# Mutating an antibody Fv against quinolinate synthase

The target was a quinolinate synthase sequence from Pseudomonadota, possibly a single domain of the protein. The binding site spanned the face of its N-terminal helix, neighboring strands and several loops.

Target sequence: MKTLKQQHEEYLARVKAKGAKTLTFVTPCCGKTVEDMAAHAGETWDTLATCPHCETIYWKVATDSEIVATIPDKAA

Starting Fv: VH: EVQLVQSGAEVKKPGESLKISCKGSGYTFKVPVMSWVRQMPGKGLEWMGFILLKNRKANYAPSFQGQVTISADKSISTAYLQWSSLKASDTAMYYCARHAVDAHGLYLDSWGQGTLVTVSS VL: DIQMTQSPSSLSASVGDRVTITCRASQSIGFNVAWYQQKPGKAPKLLIYADDTLQSGVPSRFSGSGSGTDFTLTISSLQPEDFATYYCQQSRSGRLTFGQGTKVEIK

In silico complex, binder last:
């Protein structure tokens, strides 16, 4: 069974082989550096994602120049 | 085995309230994100929204914002879909689905059996 | 919101045929496409995610390809159990959207 880290590494290798641009960011949960796919110029990609290191769910926003991830607010 | 078991079919009248449920079981039900999907008779799939079970924060598709309430009780591994006042146009099959635990996307790897909701005079 | 447009809306095919279904996204979504199969009266079943990765237990006759805005699901040799409706879905935005579906029927 593959770990999330292994799955993420395989995904990156595949998208890079197809010519995707990548960026790095620091995760809001455990402070680790993650490489991920950049959005195209003029586009914003926003979605939930899982930290490949600690499995925390965060909201990830990617542009062509940066990726920022934040922990969603807790319910009261 | 992961299973999502939904509450039974409902026959309602316009104006009535309704709350349907989706209960997860199995060792992998620690999945933090659940979606609801509508399928009107003879039509395609429509994503309604998801809920983060851990913090109970819901995120809605624009056409469903304010039309339904998505909620959860993580102590019993259950998500809910709720209407305060049903309309005939709410007649549809409603599925819950689990989001895969994955670093790079949201996709629905397990689905409940569906709850048929019929709203008619 | 990202719109997903499938074509064709339906097709008729014989067992053994190669079937191709396409999806077009209204903006670039990289490789974040999933494909689902739904048979009448049943819940959808995930077939392919991340453009071309087969879900566990899915036959190898199913394949996905594409990038950016244009994506394809291919069934290399159609089997009797493959007659169903197929949906694409983008997952690059937190507001998931599905294509309208493609019904594959027996000729």
């Amino acid at each position: 069974m593959k770990t999330l880290k292994q799955q993420h590494e395989e995904y990156l290798a595949r998208v890079k082989a197809k010519g995707a641009k990548t960026l790095t960011f620091v995760t809001p949960c455990c402070g680790k550096t993650v490489e991920d796919m950049a959005a195209h110029a003029g586009e914003t990609w926003d979605t939930l994602a899982t930290c490949p290191h600690c499995e925390t769910i965060y909201w990830k926003v990617a542009t062509d120049s940066e990726i920022v991830a934040t922990i969603p607010d807790k319910a009261a | 085995e992961v299973q999502l078991v939904q509450s039974g079919a409902e026959v309602k009248k316009p104006g009535e309230s309704l709350k349907i449920s989706c209960k997860g079981s199995g060792y992998t039900f620690k999945v933090p994100v659940m979606s609801w999907v509508r399928q009107m008779p003879g039509k395609g799939l429509e994503w309604m929204g998801f809920i983060l079970l851990k913090n109970r924060k819901a995120n809605y598709a624009p056409s469903f914002q304010g039309q339904v309430t998505i909620s959860a009780d993580k102590s019993i591994s259950t998500a809910y879909l709720q209407w305060s006042s049903l309309k005939a146009s709410d007649t549809a099959m409603y599925y819950c689905a689990r989001h895969a635990v994955d670093a790079h996307g949201l996709y629905l790897d397990s689905w409940g059996q569906g709850t048929l909701v019929t709203v008619s005079s | 919101d990202i719109q997903m447009t499938q074509s064709p809306s339906s097709l008729s095919a014989s067992v053994g045929d190669r079937v191709t279904i396409t999806c077009r996204a209204s903006q670039s979504i990289g490789f974040n496409v999933a494909w689902y199969q739904q048979k009448p009266g049943k819940a959808p079943k995930l077939l392919i995610y991340a453009d071309d990765t087969l879900q566990s237990g899915v036959p190898s006759r199913f394949s996905g390809s594409g990038s950016g805005t244009d994506f394809t699901l291919t069934i290399s040799s159609l089997q009797p159990e493959d007659f169903a409706t197929y949906y694409c879905q983008q997952s690059r935005s937190g507001r998931l959207t599905f294509g309208q579906g493609t019904k594959v029927e027996i000729k």

HC and LC mark the antibody's heavy and light chains, each numbered sequentially, and residues without a prefix belong to the target. Each step mutated the incumbent, the best design so far, and was compared with it. All structures were modeled, so every effect on binding is a prediction rather than a measurement.

## Step 1: HC R56P + HC A103L + LC S28D

HC R56 in CDR-H2 grazed A75, and HC A103 in CDR-H3 lay against H8 and P52. LC S28 in CDR-L1 hydrogen-bonded to H40 and, through its backbone, to E43 and W45.

The triple mutant was a poorer predicted binder. The leucine added contacts with T50 and K60, but the proline made no lasting contact, and the aspartate kept only H40. A carboxylate near E43 may have been unfavorable, though no mutation was isolated.

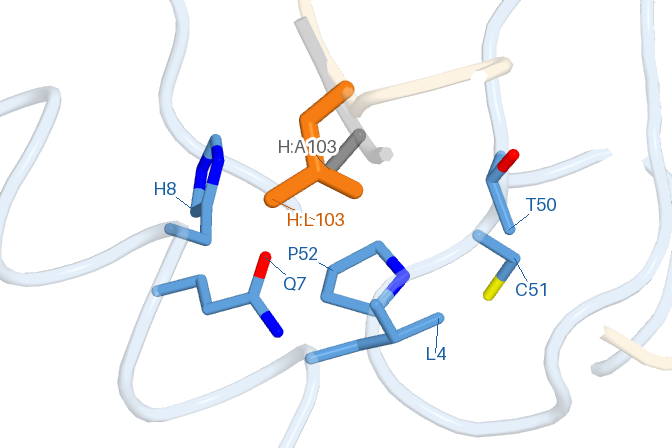
HC A103L near L4, Q7, H8, T50 and P52, with the old side chain gray, the new one orange and target residues blue. Each close-up shows one of several predicted models, with close polar atoms joined by dashes; only those that persist from model to model count as bonds in the text.

## Step 2: HC D102T

HC D102, in CDR-H3, only brushed L4, A49 and T50.

Threonine gave a better predicted binder, which became the incumbent. Its backbone hydrogen-bonded to that of T50. Removing a charge with no partner probably made it easier for the loop to settle against this uncharged patch.

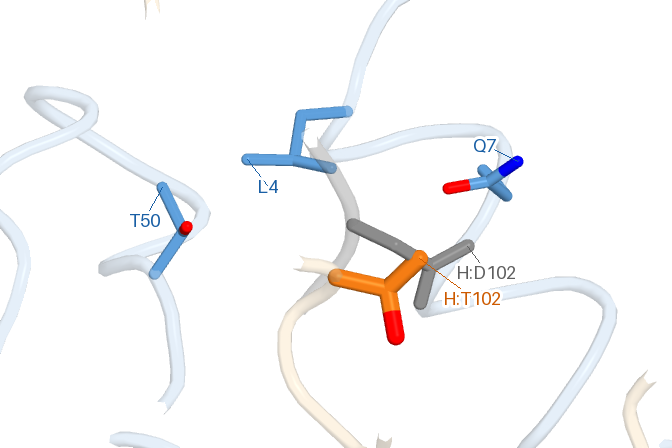
HC D102T with L4, Q7 and T50.

## Step 3: LC R92Q

LC R92, in CDR-L3, rested on W45, with its positive charge close to K60.

This too was a better predicted binder and was carried forward. Glutamine kept the W45 contact and added a backbone hydrogen bond with D46. The likely benefit was relief of repulsion from K60 while the tryptophan stayed covered.

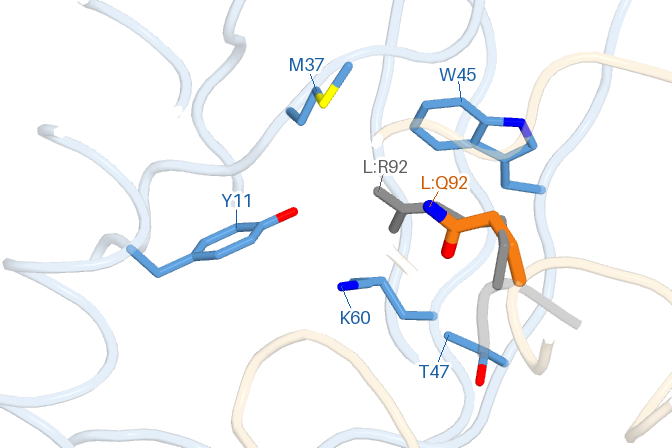
LC R92Q among Y11, M37, W45, T47 and K60.

## Step 4: LC S28D + LC G94A

LC S28 was hydrogen-bonded to H40, E43 and W45, while LC G94 in CDR-L3 lightly touched D46.

The pair made a poorer predicted binder. Alanine gained backbone hydrogen bonds with D46 and T47 and reached W59, but aspartate again lost E43 and W45, and the salt bridge from LC D51 to K18 disappeared. The repeat made the aspartate the stronger suspect, without proving it.

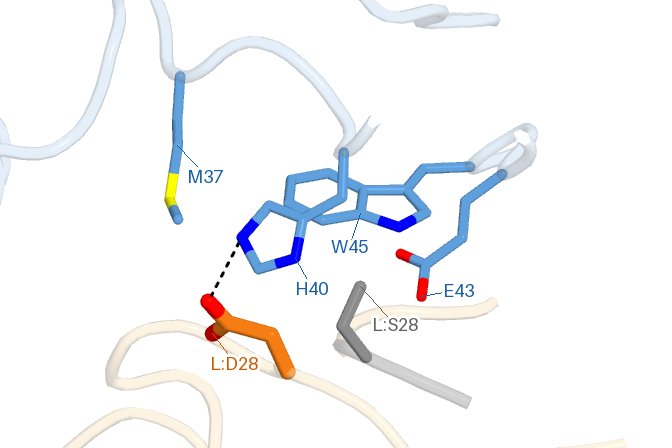
LC S28D beside M37, H40, E43 and W45.

## Step 5: HC L52F + HC L106I

Both leucines leaned on L48, HC L52 from CDR-H2 and HC L106 from CDR-H3. HC L52 also touched P72.

Predicted binding was essentially unchanged, and the incumbent stayed. The replacements kept the same partners, while nearby HC H104 gained H8 and HC V33 lost L48. This greasy patch seemed to tolerate the hydrophobic swaps without rewarding them.

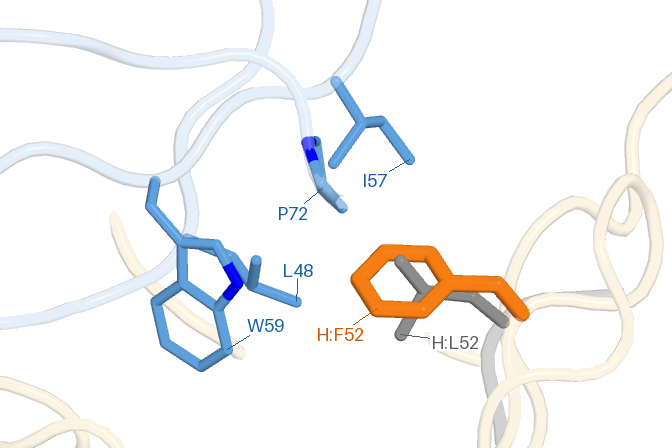
HC L52F with L48, I57, W59 and P72.

## Step 6: HC A103W + LC Q92Y

HC A103 touched H8 and P52, with a backbone hydrogen bond to K60. LC Q92 held W45 and the backbone of D46.

The result was a far poorer predicted binder. Tryptophan lay along Q7, H8 and Y11, and tyrosine against W45 and T47, but both backbone bonds were gone. Fitting the rings may have displaced the loops, though either mutation could have dominated.

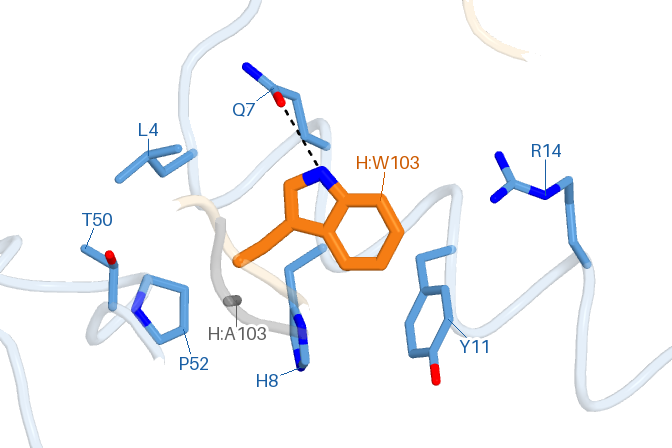
HC A103W near Q7, H8, Y11, T50 and P52.

## Step 7: HC T102S + LC I29D

HC T102 had its backbone bond with T50, and LC I29 in CDR-L1 just reached W45.

Together these yielded a poorer predicted binder. Serine still bonded to T50 and aspartate still skimmed W45, but LC S28 lost its backbone bond to E43. Residue 29 commonly anchors CDR-L1 by pointing inward, so a charge there may have unsettled the loop. The missing threonine methyl could also have mattered.

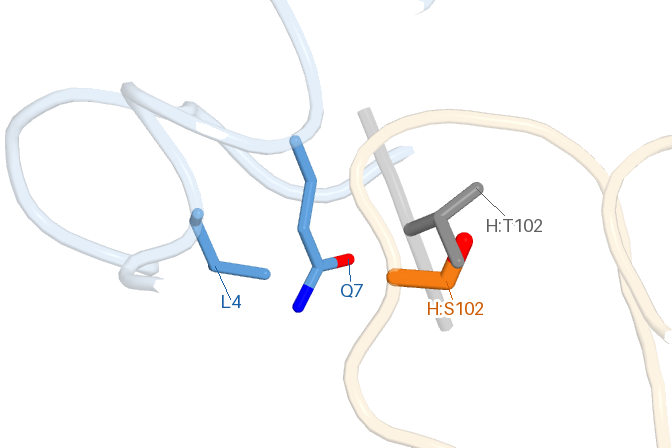
HC T102S with L4 and Q7.

## Step 8: LC N32G

LC N32, in CDR-L1, had hydrogen-bonded to Y11 at the start but had no persistent target contact in the incumbent.

Glycine alone made a far poorer predicted binder. It touched nothing on the target either, yet LC S28 lost its packing against H40 and its backbone bonds to E43 and W45, while LC F31 picked up W45 and T47. The asparagine probably supported a loop shape that flexible glycine could not hold.

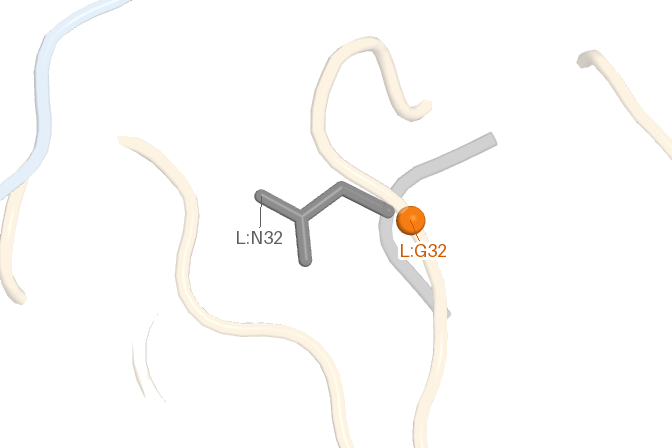
LC N32G, with no target residue close enough to draw.

## Step 9: HC R56S + HC K57F + HC A58T

In this stretch of CDR-H2, HC K57 grazed D73, while HC R56 and HC A58 stayed clear of the target.

A better predicted binder emerged and took over as incumbent. Phenylalanine settled against W59, P72 and D73, serine brushed K74, and threonine made no lasting contact. HC N55 bonded to the P72 backbone and HC A103 to Q7, although the HC T102 bond with T50 was lost. An aromatic ring suits a tryptophan and proline surface, making it the plausible contributor, but it was never tested alone.

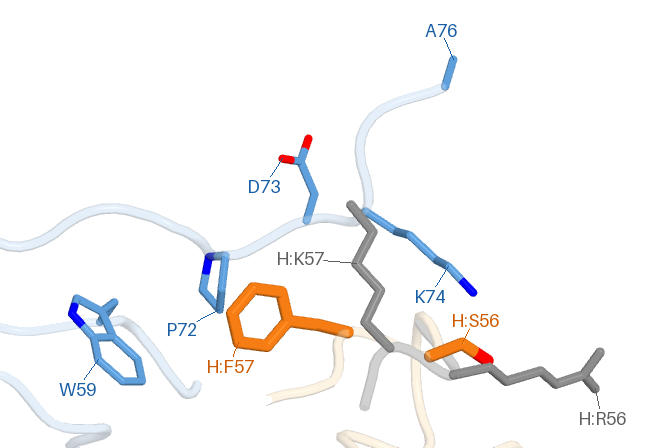
HC K57F and HC R56S beside W59, P72, D73 and K74.

## Step 10: LC F31L

LC F31, in CDR-L1, lay across R14, V15 and K18 on the helix.

Leucine was about as good a predicted binder and was not kept. It retained those partners, suggesting that hydrophobic cover of the valine and the long basic side chains mattered more than aromaticity.

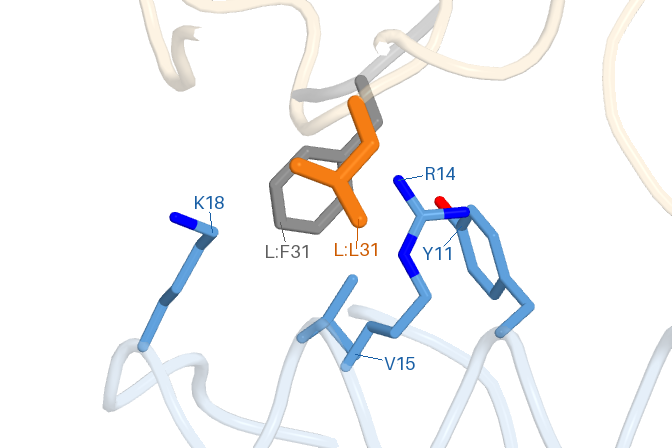
LC F31L against Y11, R14, V15 and K18.

## Step 11: HC N55R + HC H104N + LC G30V

HC N55 hydrogen-bonded to the P72 backbone. HC H104 in CDR-H3 bonded to H8 and rested against H8 and Y11, and LC G30 in CDR-L1 skimmed M37 and W45.

This combination was a poorer predicted binder. Arginine lay against I71 and P72 without the hydrogen bond, asparagine kept only Y11, and valine met M37. The lost polar contacts, including that of HC A103 with Q7, may have outweighed the new packing.

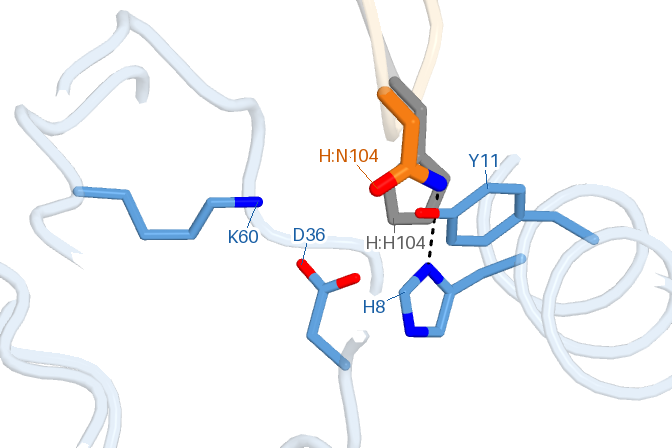
HC H104N with H8, Y11, D36 and K60.

## Step 12: HC P32F + LC G30Y + LC Q92M

HC P32 in CDR-H1 sat against I57, LC G30 was near M37 and W45, and LC Q92 rested on W45.

Again the mutant was a poorer predicted binder. Phenylalanine lost I57, while methionine kept W45. Tyrosine reached M37 and H40, as LC S28 lost H40 and LC Q27 lost E43. The tyrosine may have crowded its neighbors, but losing the proline was another possible cause.

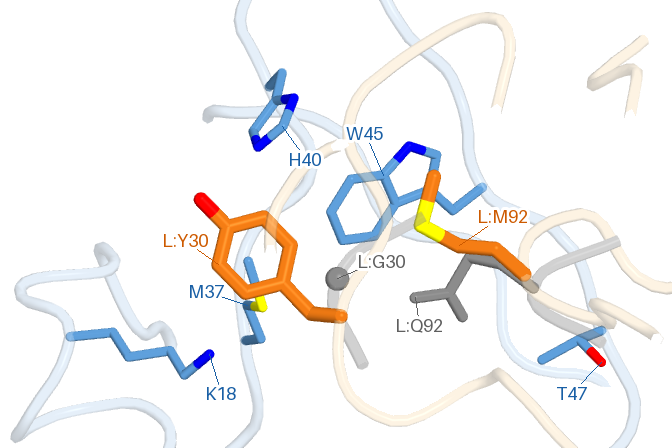
LC G30Y and LC Q92M near M37, H40, W45 and T47.

## Step 13: LC G30V + LC S93T

LC G30 had only glancing contact with M37 and W45, as did LC S93 in CDR-L3 with D46 and T47.

The double mutant was a better predicted binder and replaced the incumbent. Valine nestled against M37, and threonine lightly touched T44 through T47. LC Q27 gained a hydrogen bond to E43, while LC S28 lost its bond to H40. A compact hydrophobe plausibly suited the methionine, which would place the loss in step 11 with the HC mutations, but valine was not isolated from threonine here.

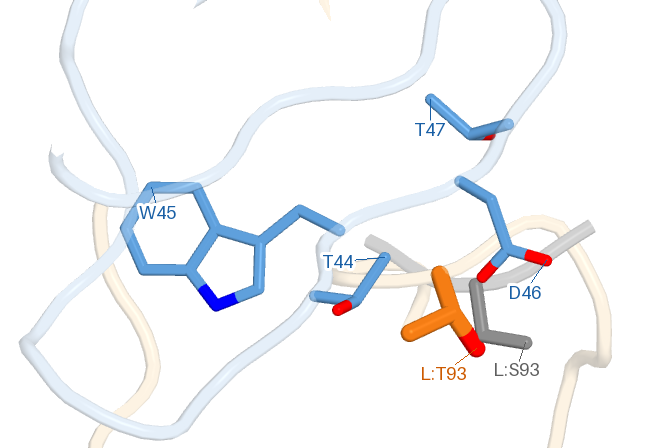
LC S93T alongside T44, W45, D46 and T47.

## Step 14: HC L106F

HC L106 by now only brushed T47 and L48.

Phenylalanine produced a poorer predicted binder, even though it restored packing against L48. The contacts did not explain this. Since isoleucine had been tolerated in step 5, the ring may have been too bulky within the loop.

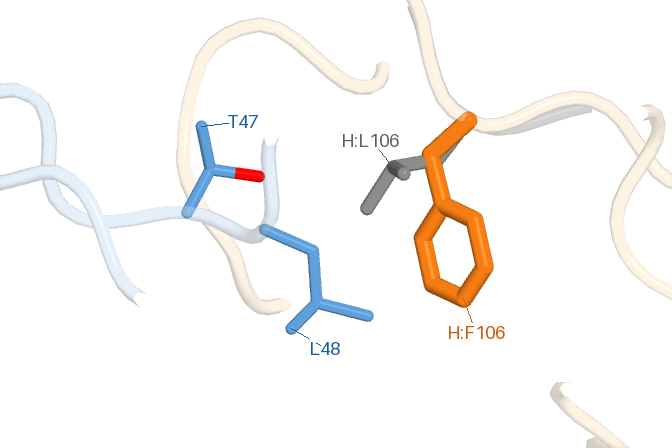
HC L106F with T47 and L48.

## Step 15: HC A103F + HC H104N

HC A103 touched Q7 and H8, with a backbone bond to Q7, and HC H104 rested on Y11.

The mutant was neither a better nor a poorer predicted binder, so the incumbent stood. Phenylalanine kept the alanine's contacts and added Y11, V34, D36 and P52, while asparagine kept Y11. A large residue could apparently fit at HC 103, but the extra contacts brought no net gain in this pairing.

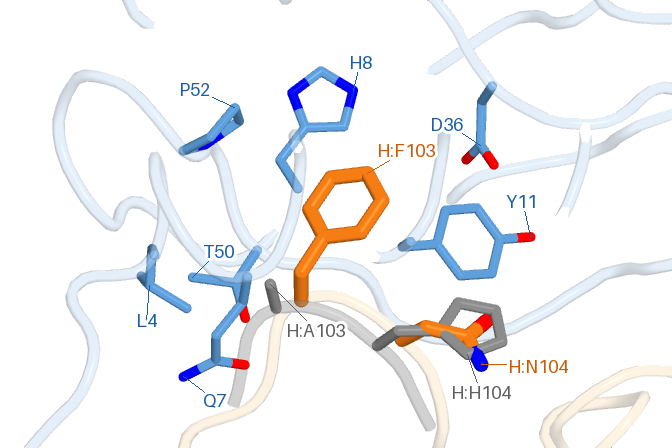
HC A103F and HC H104N near Q7, H8, Y11, D36 and P52.

## What the target wants from a binder

The best design came from step 13 and carried HC R56S + HC K57F + HC A58T + HC D102T and LC G30V + LC R92Q + LC S93T. It was a far better predicted binder than the start, with a confidently modeled interface.

Final Fv: VH: EVQLVQSGAEVKKPGESLKISCKGSGYTFKVPVMSWVRQMPGKGLEWMGFILLKNSFTNYAPSFQGQVTISADKSISTAYLQWSSLKASDTAMYYCARHAVTAHGLYLDSWGQGTLVTVSS VL: DIQMTQSPSSLSASVGDRVTITCRASQSIVFNVAWYQQKPGKAPKLLIYADDTLQSGVPSRFSGSGSGTDFTLTISSLQPEDFATYYCQQSQTGRLTFGQGTKVEIK

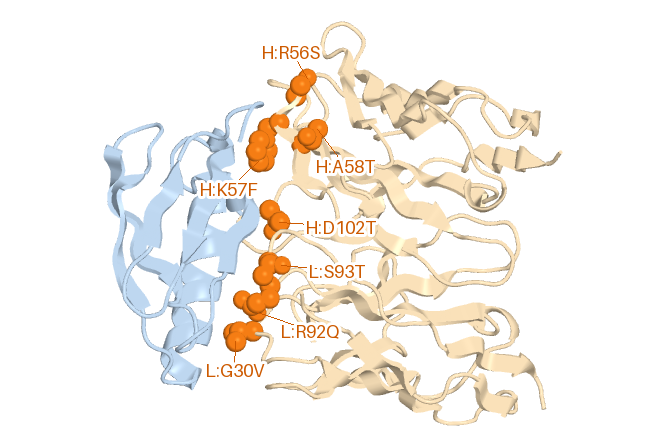
The final complex, with the target pale blue, the binder pale orange and side chains that differ from the start as orange spheres.

Along the helix, the predictions favored neutral threonine at HC 102, which ended up hydrogen-bonded to Q7. Alanine sufficed at HC 103, beside HC H104 on Y11. A hydrophobe at LC 31 covered R14, V15 and K18, with LC D52 pairing with R14.

On the strands, the favored design put hydrophobic HC V33, HC F50 and HC L52 around L48, an aromatic at HC 57 against W59 and P72, and valine at LC 30 against M37. Neutral glutamine at LC 92 covered W45 without repelling K60. Polar anchors ran from HC N55 to the P72 backbone, LC Q27 to E43, the LC G94 backbone to D46 and T47, and LC R95 to D46.

The predictions argued most directly against aspartate at HC 102, arginine at LC 92, glycine at LC 32 and phenylalanine at HC 106. Aspartate at LC 28 or LC 29, and HC A103W with LC Q92Y, were disfavored only in combinations. Overall, they favored removing unpaired charges and preserving loop shape over adding bulk for extra contact.